Designing a minibinder for a DUF3887 protein

The target is a DUF3887 domain-containing protein from Eubacteriales, and the sequence shown may be just one domain of it.

Target sequence: MKKAAAALLCAALLLTAACSSQAFEFDEDAAVSAAKDVIDLVYVLDFDAIYGLFREDVRELVTAESLEAAIAPIMDQSGAFVEHKKAQAVAHNDKQFGEIIIVGVQTKYENETLTYTISFDRDFNLVGLYIQ

Starting binder, 91 residues: MELLPIAIFQGKGGKKIVMLLALKKGDKKYPVQATFEDVDVDSLKSLSSDEQIDFLEKKIKEKIKKGEEFKELNEKNNEEFKKFVEEIKKE

Co-folded model of the target and the binder:
Amino acid sequence: MKKAAAALLCAALLLTAACSSQAFEFDEDAAVSAAKDVIDLVYVLDFDAIYGLFREDVRELVTAESLEAAIAPIMDQSGAFVEHKKAQAVAHNDKQFGEIIIVGVQTKYENETLTYTISFDRDFNLVGLYIQ
Amino acid sequence: MELLPIAIFQGKGGKKIVMLLALKKGDKKYPVQATFEDVDVDSLKSLSSDEQIDFLEKKIKEKIKKGEEFKELNEKNNEEFKKFVEEIKKE
């Protein structure tokens, strides 16, 4: 009934134990590849490109400037990119955003390893971007 | 008031969260950037979705009551947003 926080839960639902069935079928390799492309854009600080990836309704709620203000300090502290490590994806029905594919990616940098949780709709429009 | 989280960024040391989110009132959405300090992210992740939202709502109301500045991202709604903030302060 109270499912307004499903986007926040997506990070908590990226389980390595995939015993539950997916909410819908999707191309996992394509989703992981799309998520890595977003992370690569984060590293090169191309916030205009990232902004353009957001679904139209979500683009009303962010700006390239707000993305830069939030992300650039994280990248400044992380150092040079090393590699994308573990990746997983799950399909989820979200009350606010509909059918979404939630992709978790660990990405190693010189100074830290960050966990990205990236949510797409089925057409691979971006609907959520979390960095922890 | 309802929250619609869009982007969440964990800061250095795991105690700081920067969020891009919308504050909803009826049909109106007010996109803001909010920073939450001294948040135990691991503990927050162990909560249910409803509990996470309740926690964040309380933190936002605390920020508003303290008069902390919110970075309103859609300047078109600036005056309506100020009224909305004043209503929350009175709660």

The site includes the target's strand from V127 to Q132, a largely helical stretch from F54 to Q77, Q96 and F97, and residues near the N-terminus. All structures and effects here come from computation, not experiment. Each round makes replacements in the binder and is compared with the incumbent, the best design so far.

1. What does F9S + Q52I do? F9, on the binder's first strand, rests against target A70, I71, I74, L129 and I131, while Q52, on its second helix, meets target L9. Result: Predicted affinity is lower, and the starting design stays. The variant cannot be placed reliably. Serine probably leaves a hydrophobic pocket unfilled, though Q52I may contribute.

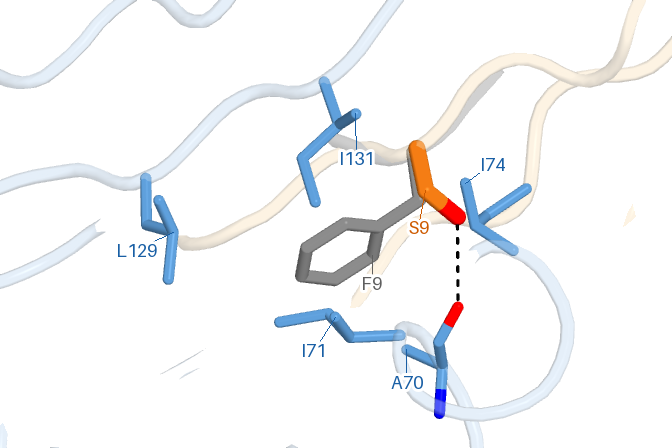
F9S beside target A70, I71, I74, L129 and I131, with the old side chain gray, the new one orange and the target's residues blue. Only one of the repeated predictions is pictured each time, with dashes for its possible hydrogen bonds; the text counts only contacts that most of the models share.

2. How does K45V + S48N fare? K45, on the binder's first helix, grazes target A12 and Q132, and loop residue S48 has no lasting partner. Result: The modelled interface is essentially unchanged, so neither is kept. V45 only brushes target L15 and N48 finds no regular contact, suggesting that both are peripheral.

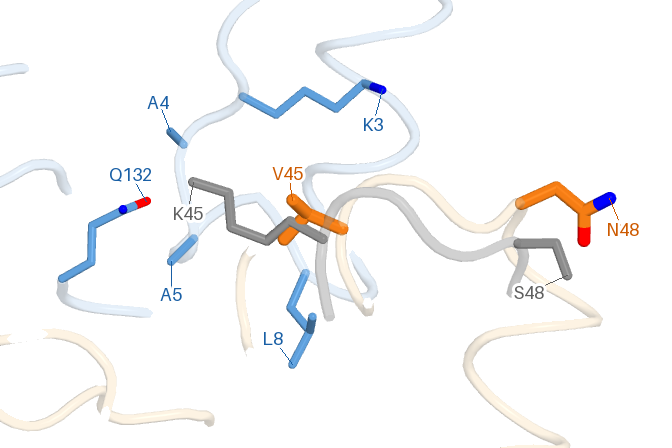
K45V and S48N with target K3, A4, A5, L8 and Q132.

3. What comes of Q10Y + G11R + Q33M? Loop residue Q10 shares a backbone hydrogen bond with target I131 and leans on Q132. G11 has no stable contact, and Q33, on the third strand, skims target S66 and A69. Result: The set is expected to help and becomes the incumbent. Y10 keeps the old contacts and both packs against and hydrogen-bonds to target Y130. R11 just reaches target P73, I74 and Q77, and M33 settles onto S66 and A69. Broader coverage is the likely benefit, but the credit cannot be divided.

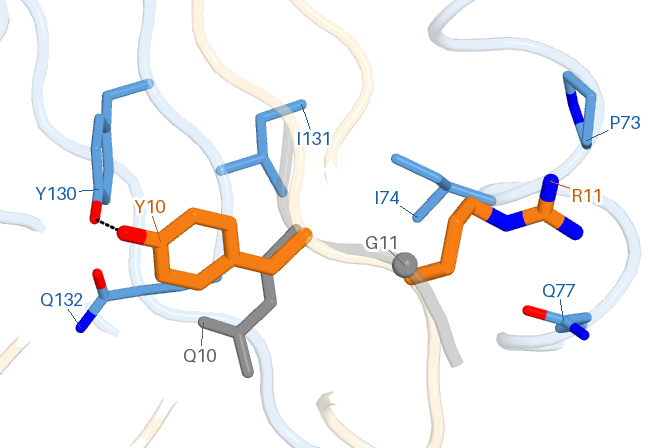
Q10Y and G11R with target P73, I74, Q77, Y130, I131 and Q132.

4. What happens with P5K + D54Y? P5, in the first strand, lies against target L8, while D54, on the second helix, has no consistent partner. Result: Predicted affinity is much lower, and the pair is discarded. No dependable binding arrangement emerges. Lysine may suit the leucine neighbor poorly or loosen a backbone that proline restrains, and tyrosine's share is unknown.

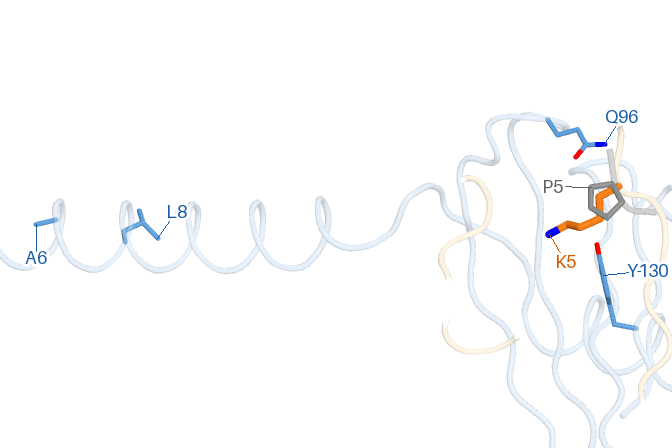
P5K with target A6, L8, Q96 and Y130.

5. What is the effect of A7I + K29Y? A7, in the first strand, sits against target L129, and K29, in the third, lies on target L61. Result: The modelled interface deteriorates sharply, so the incumbent stands. The binder's placement becomes uncertain. A branched side chain may not fit where the two proteins' strands meet, although K29Y could also be responsible.

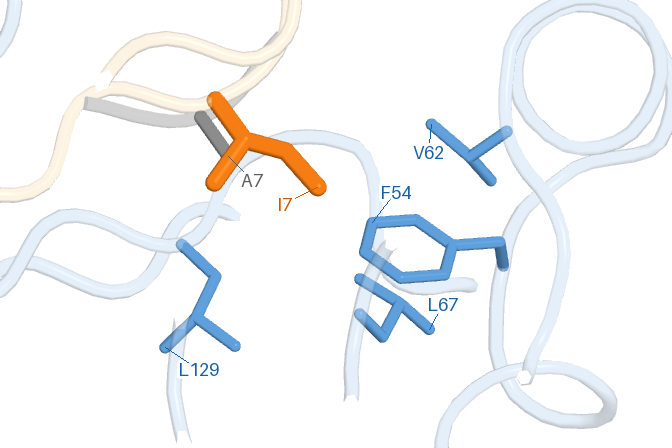
A7I with target F54, V62, L67 and L129.

6. Where does I6F + I8Y lead? Both are in the first strand. I6 nestles among target F54, V58, L61 and V62 and bonds to the L129 backbone. I8 contacts target L8 and Y130 and bonds to the backbones of L129 and I131. Result: These replacements are expected to hurt and are dropped. Despite new hydrogen bonds from F6 to target Y130 and from Y8 to Q132, both backbone links to L129 vanish. Binder L4 also leaves target Q96 and F97. The rings probably push the paired strands out of alignment.

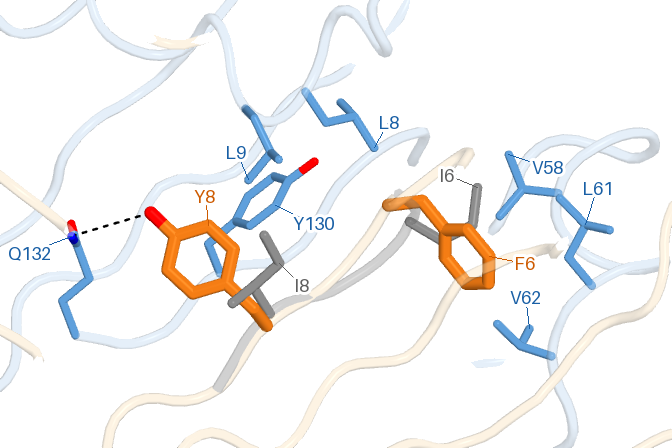
I6F and I8Y with target L8, L9, V58, L61, V62, Y130 and Q132.

7. What about D50W + E57Q? Both acidic residues lie on the second helix, in slight contact with target K3. Result: Predicted affinity falls, and neither is adopted. With the complex too uncertain to read, one possible explanation is that removing negative charge weakens attraction to the target's lysine-bearing N-terminus.

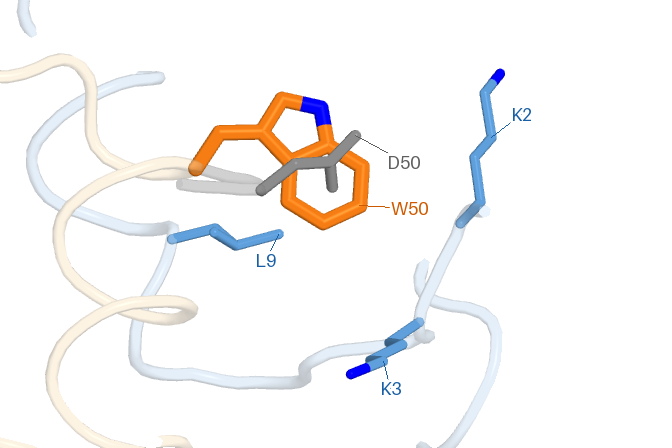
D50W, with the variant laid onto the earlier design's pose, near target K2, K3 and L9.

8. How does M33L + L73I compare? M33 covers target S66 and A69, and loop residue L73 also meets S66. Result: The modelled interface is about as good as before, and the incumbent remains. L33 only grazes target A69 and A70, while I73 holds S66 and adds T63. Elsewhere, binder N74 gains a hydrogen bond to the target E60 backbone, but binder F9, L20 and I53 lose some packing. Gains and losses appear to cancel.

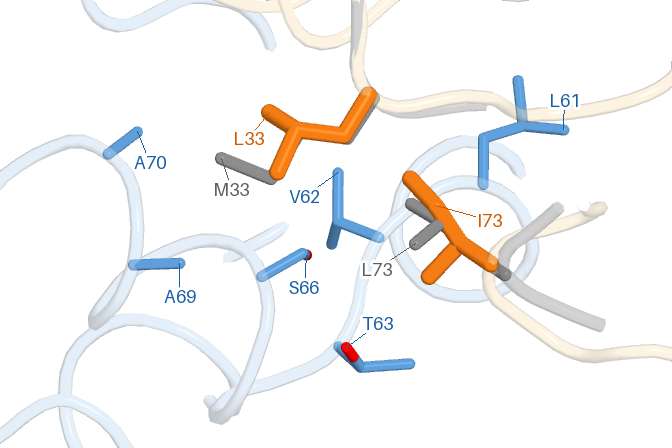
L73I and M33L with target L61, V62, T63, S66, A69 and A70.

9. What follows from A22S + M33E? A22, on the second strand, faces target L61, and M33 lies over target S66 and A69. Result: This pair is expected to hurt badly and is rejected. The prediction settles on no clear arrangement. A hydroxyl beside leucine or a charge beside alanine could be costly to shield from water.

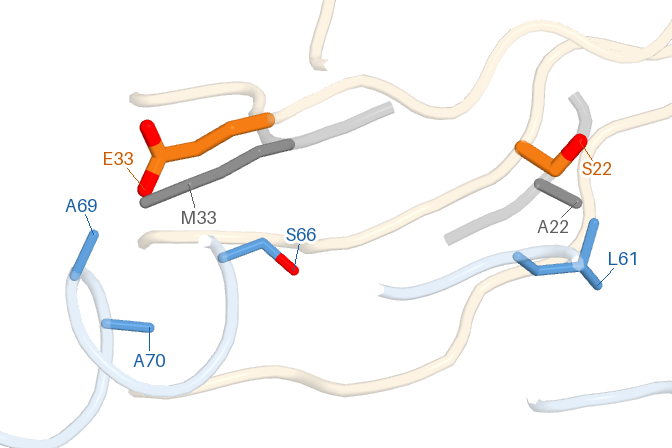
M33E and A22S with target L61, S66, A69 and A70.

10. What does L4M + P31T + K45I bring? L4, in the first strand, rests on target Q96 and F97. P31, in the third, contacts target L61, and K45 brushes target Q132. Result: Predicted affinity is far lower, leaving the incumbent in place. No trustworthy complex is obtained. Since valine is tolerated at 45 in round 2, disturbed packing at 4 or 31 seems the likelier cause.

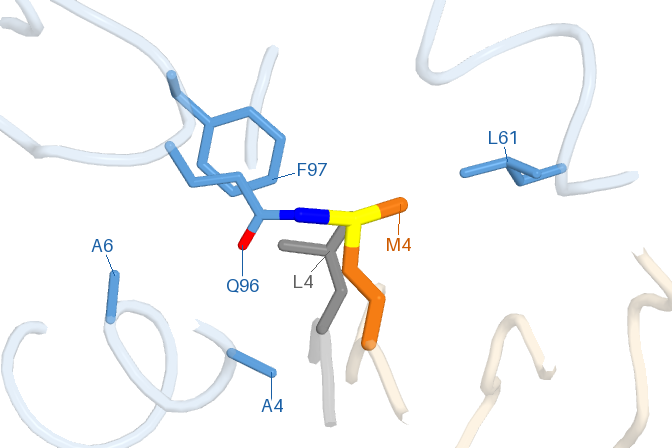
L4M with target A4, A6, L61, Q96 and F97.

11. How does V18T + K45R turn out? V18, on the second strand, sits against target A70, and K45 has only its light contact with target Q132. Result: The modelled interface improves, and both are carried forward. T18, similar in shape to valine, still meets A70, and R45 still grazes Q132. Binder F9 actually loses target L129, so the contacts do not explain the gain.

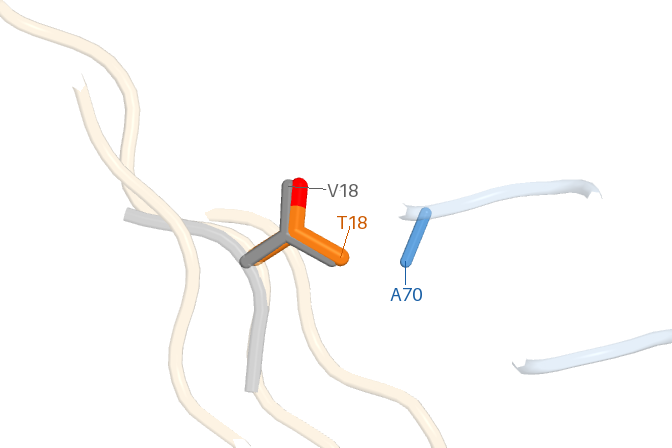
V18T beside target A70.

12. What does A7G + R45K do? A7 now only skims target L129 and Y130, and the second replacement restores the original lysine near target Q132. Result: Predicted affinity is higher, making this the incumbent. G7 and K45 keep the same faint contacts. Binder F9 regains target L129 but loses I74, and M33 loses target A70. Glycine may let the strands settle together, which would fit round 5, though its effect is not isolated.

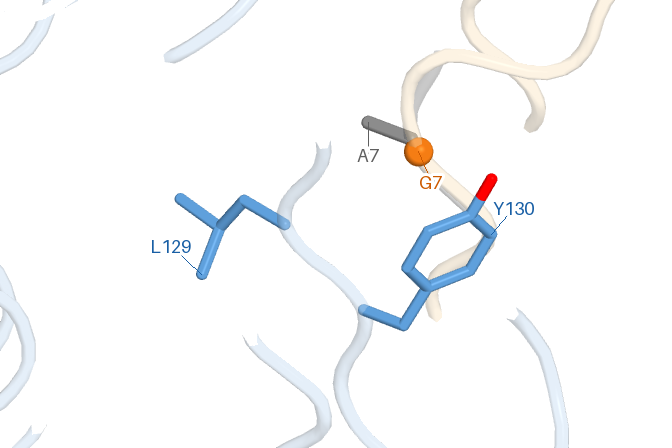
A7G with target L129 and Y130.

13. What happens with I6N + L47M + D50W? I6 is surrounded by target F54, V58, L61, V62 and F97 and bonds to the L129 backbone. Loop residue L47 has no regular partner, and D50 grazes target M1 and K2. Result: The modelled interface deteriorates severely, and nothing is retained. The binder's position is unresolved. Polar asparagine seems ill suited to this oily pocket, but D50W, also present in round 7, may share the blame.

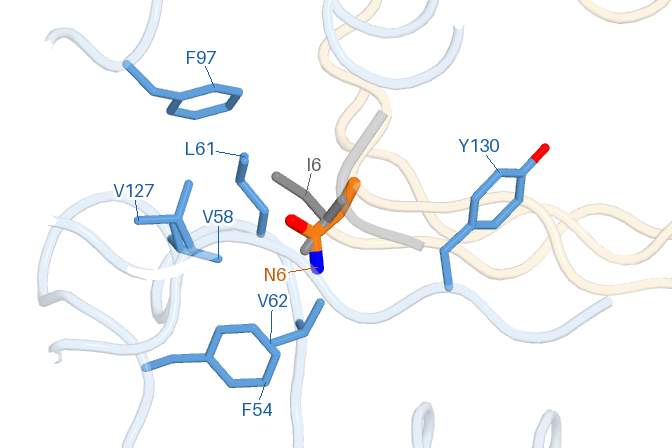
I6N with target F54, V58, L61, V62, F97, V127 and Y130.

14. What is the effect of I6L + L73E? I6 occupies the same pocket, and L73 leans on target S66. Result: The pair is expected to hurt greatly and is set aside. L6 keeps the backbone bond and target L61 and V62, but loses F54, V58 and F97. E73 makes only slight contact with target T63 and S66, and binder L20 loses V62. The pocket may need isoleucine's particular shape, though the new charge at 73 could matter too.

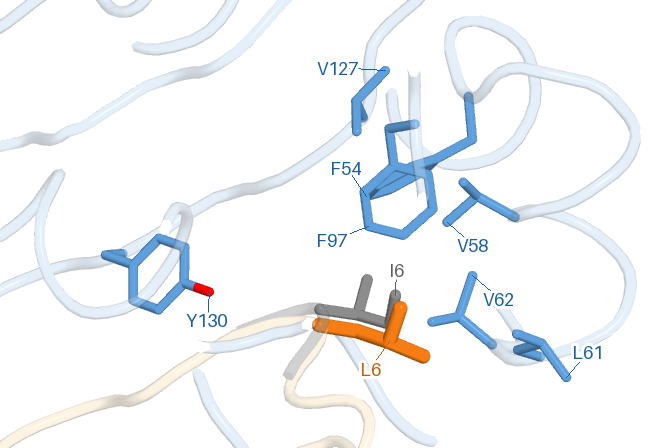
I6L with target F54, V58, L61, V62, F97, V127 and Y130.

15. How does P31S + D54L + L73S fare? P31 contacts target L61, D54 brushes target M1, and L73 meets target S66. Result: Predicted affinity drops steeply, so the incumbent holds. No reliable arrangement is found. The serines plausibly strip away nonpolar packing, while D54L removes a negative charge near the target's N-terminus.

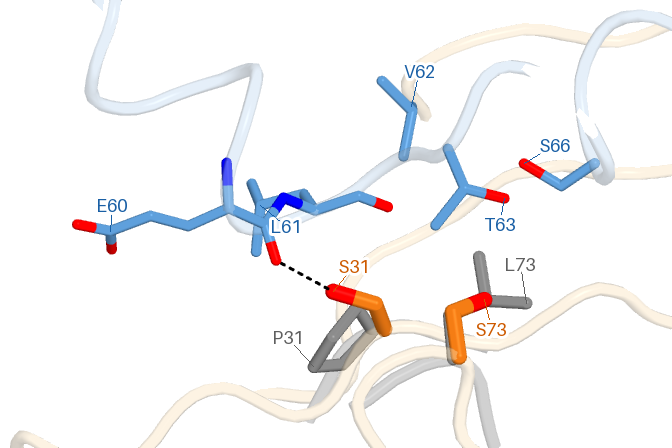
P31S and L73S with target E60, L61, V62, T63 and S66.

16. What comes of K24R + N77L? K24, on the second strand, hydrogen-bonds to target Q96, and loop residue N77 has no lasting target contact. Result: These replacements are expected to help, and both are kept. R24 merely grazes Q96 and L77 finds no steady partner, so the contacts leave the gain unexplained.

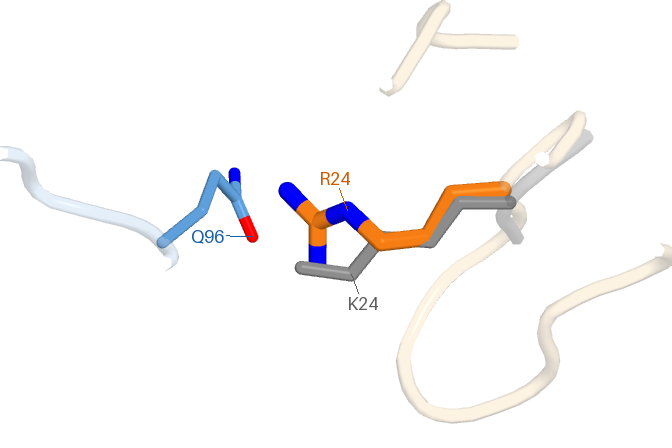
K24R beside target Q96.

17. Where does Y10G + L20Y lead? Y10 bonds to the target I131 backbone and both packs against and hydrogen-bonds to Q132. L20, on the second strand, fits against target V62, S66 and L67. Result: The modelled interface deteriorates drastically, and the pair is declined. The complex cannot be modelled with assurance. Glycine gives up the ring's contacts, and tyrosine may be too large at 20.

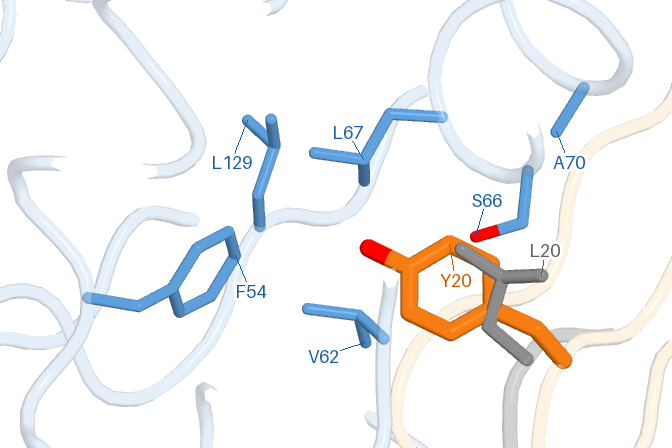
L20Y with target F54, V62, S66, L67, A70 and L129.

The best design overall comes from round 16 and carries A7G + Q10Y + G11R + V18T + K24R + Q33M + N77L. Its predicted affinity is far higher than the starting design's, and its interface is modelled with confidence.

Final binder: MELLPIGIFYRKGGKKITMLLALRKGDKKYPVMATFEDVDVDSLKSLSSDEQIDFLEKKIKEKIKKGEEFKELNEKLNEEFKKFVEEIKKE

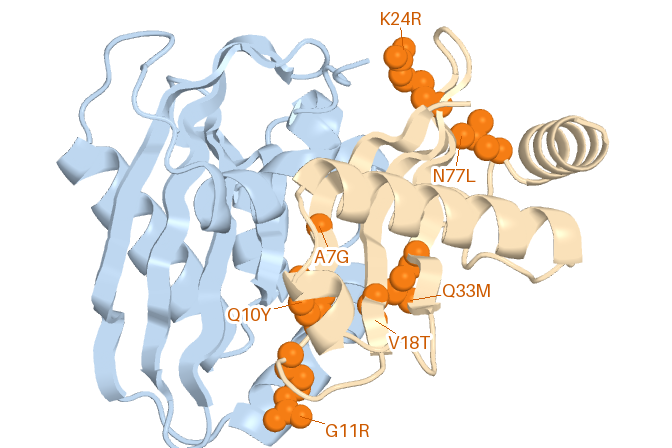
The whole final complex, with the target pale blue, the binder pale orange and side chains that differ from the start as orange spheres.

What does this target want from a binder? The predictions favor a strand that pairs with the target's backbone at L129 and I131, through binder positions 6, 8 and 10. They favor isoleucine at 6 for the target's F54, V58, L61, V62 and F97 pocket, isoleucine at 8 against Y130, and phenylalanine at 9 against A70, I71, L129 and I131. Position 7 does best small. Binder L4, L20, A22, P31, M33 and L73 extend the nonpolar packing.

Around this core, the predictions favor polar partners. In the final model, binder Y10 hydrogen-bonds to target Q132, R11 hydrogen-bonds to target Q77 and forms a salt bridge with E112, and binder D54 and E57 form salt bridges with target K3.

The predictions disfavor extra bulk at binder positions 6, 7, 8 and 20, polar replacements at 6, 9, 22, 31 and 73, a negative charge at 33, and loss of the second helix's acidic residues. Because every round combines replacements, each of these preferences remains an inference.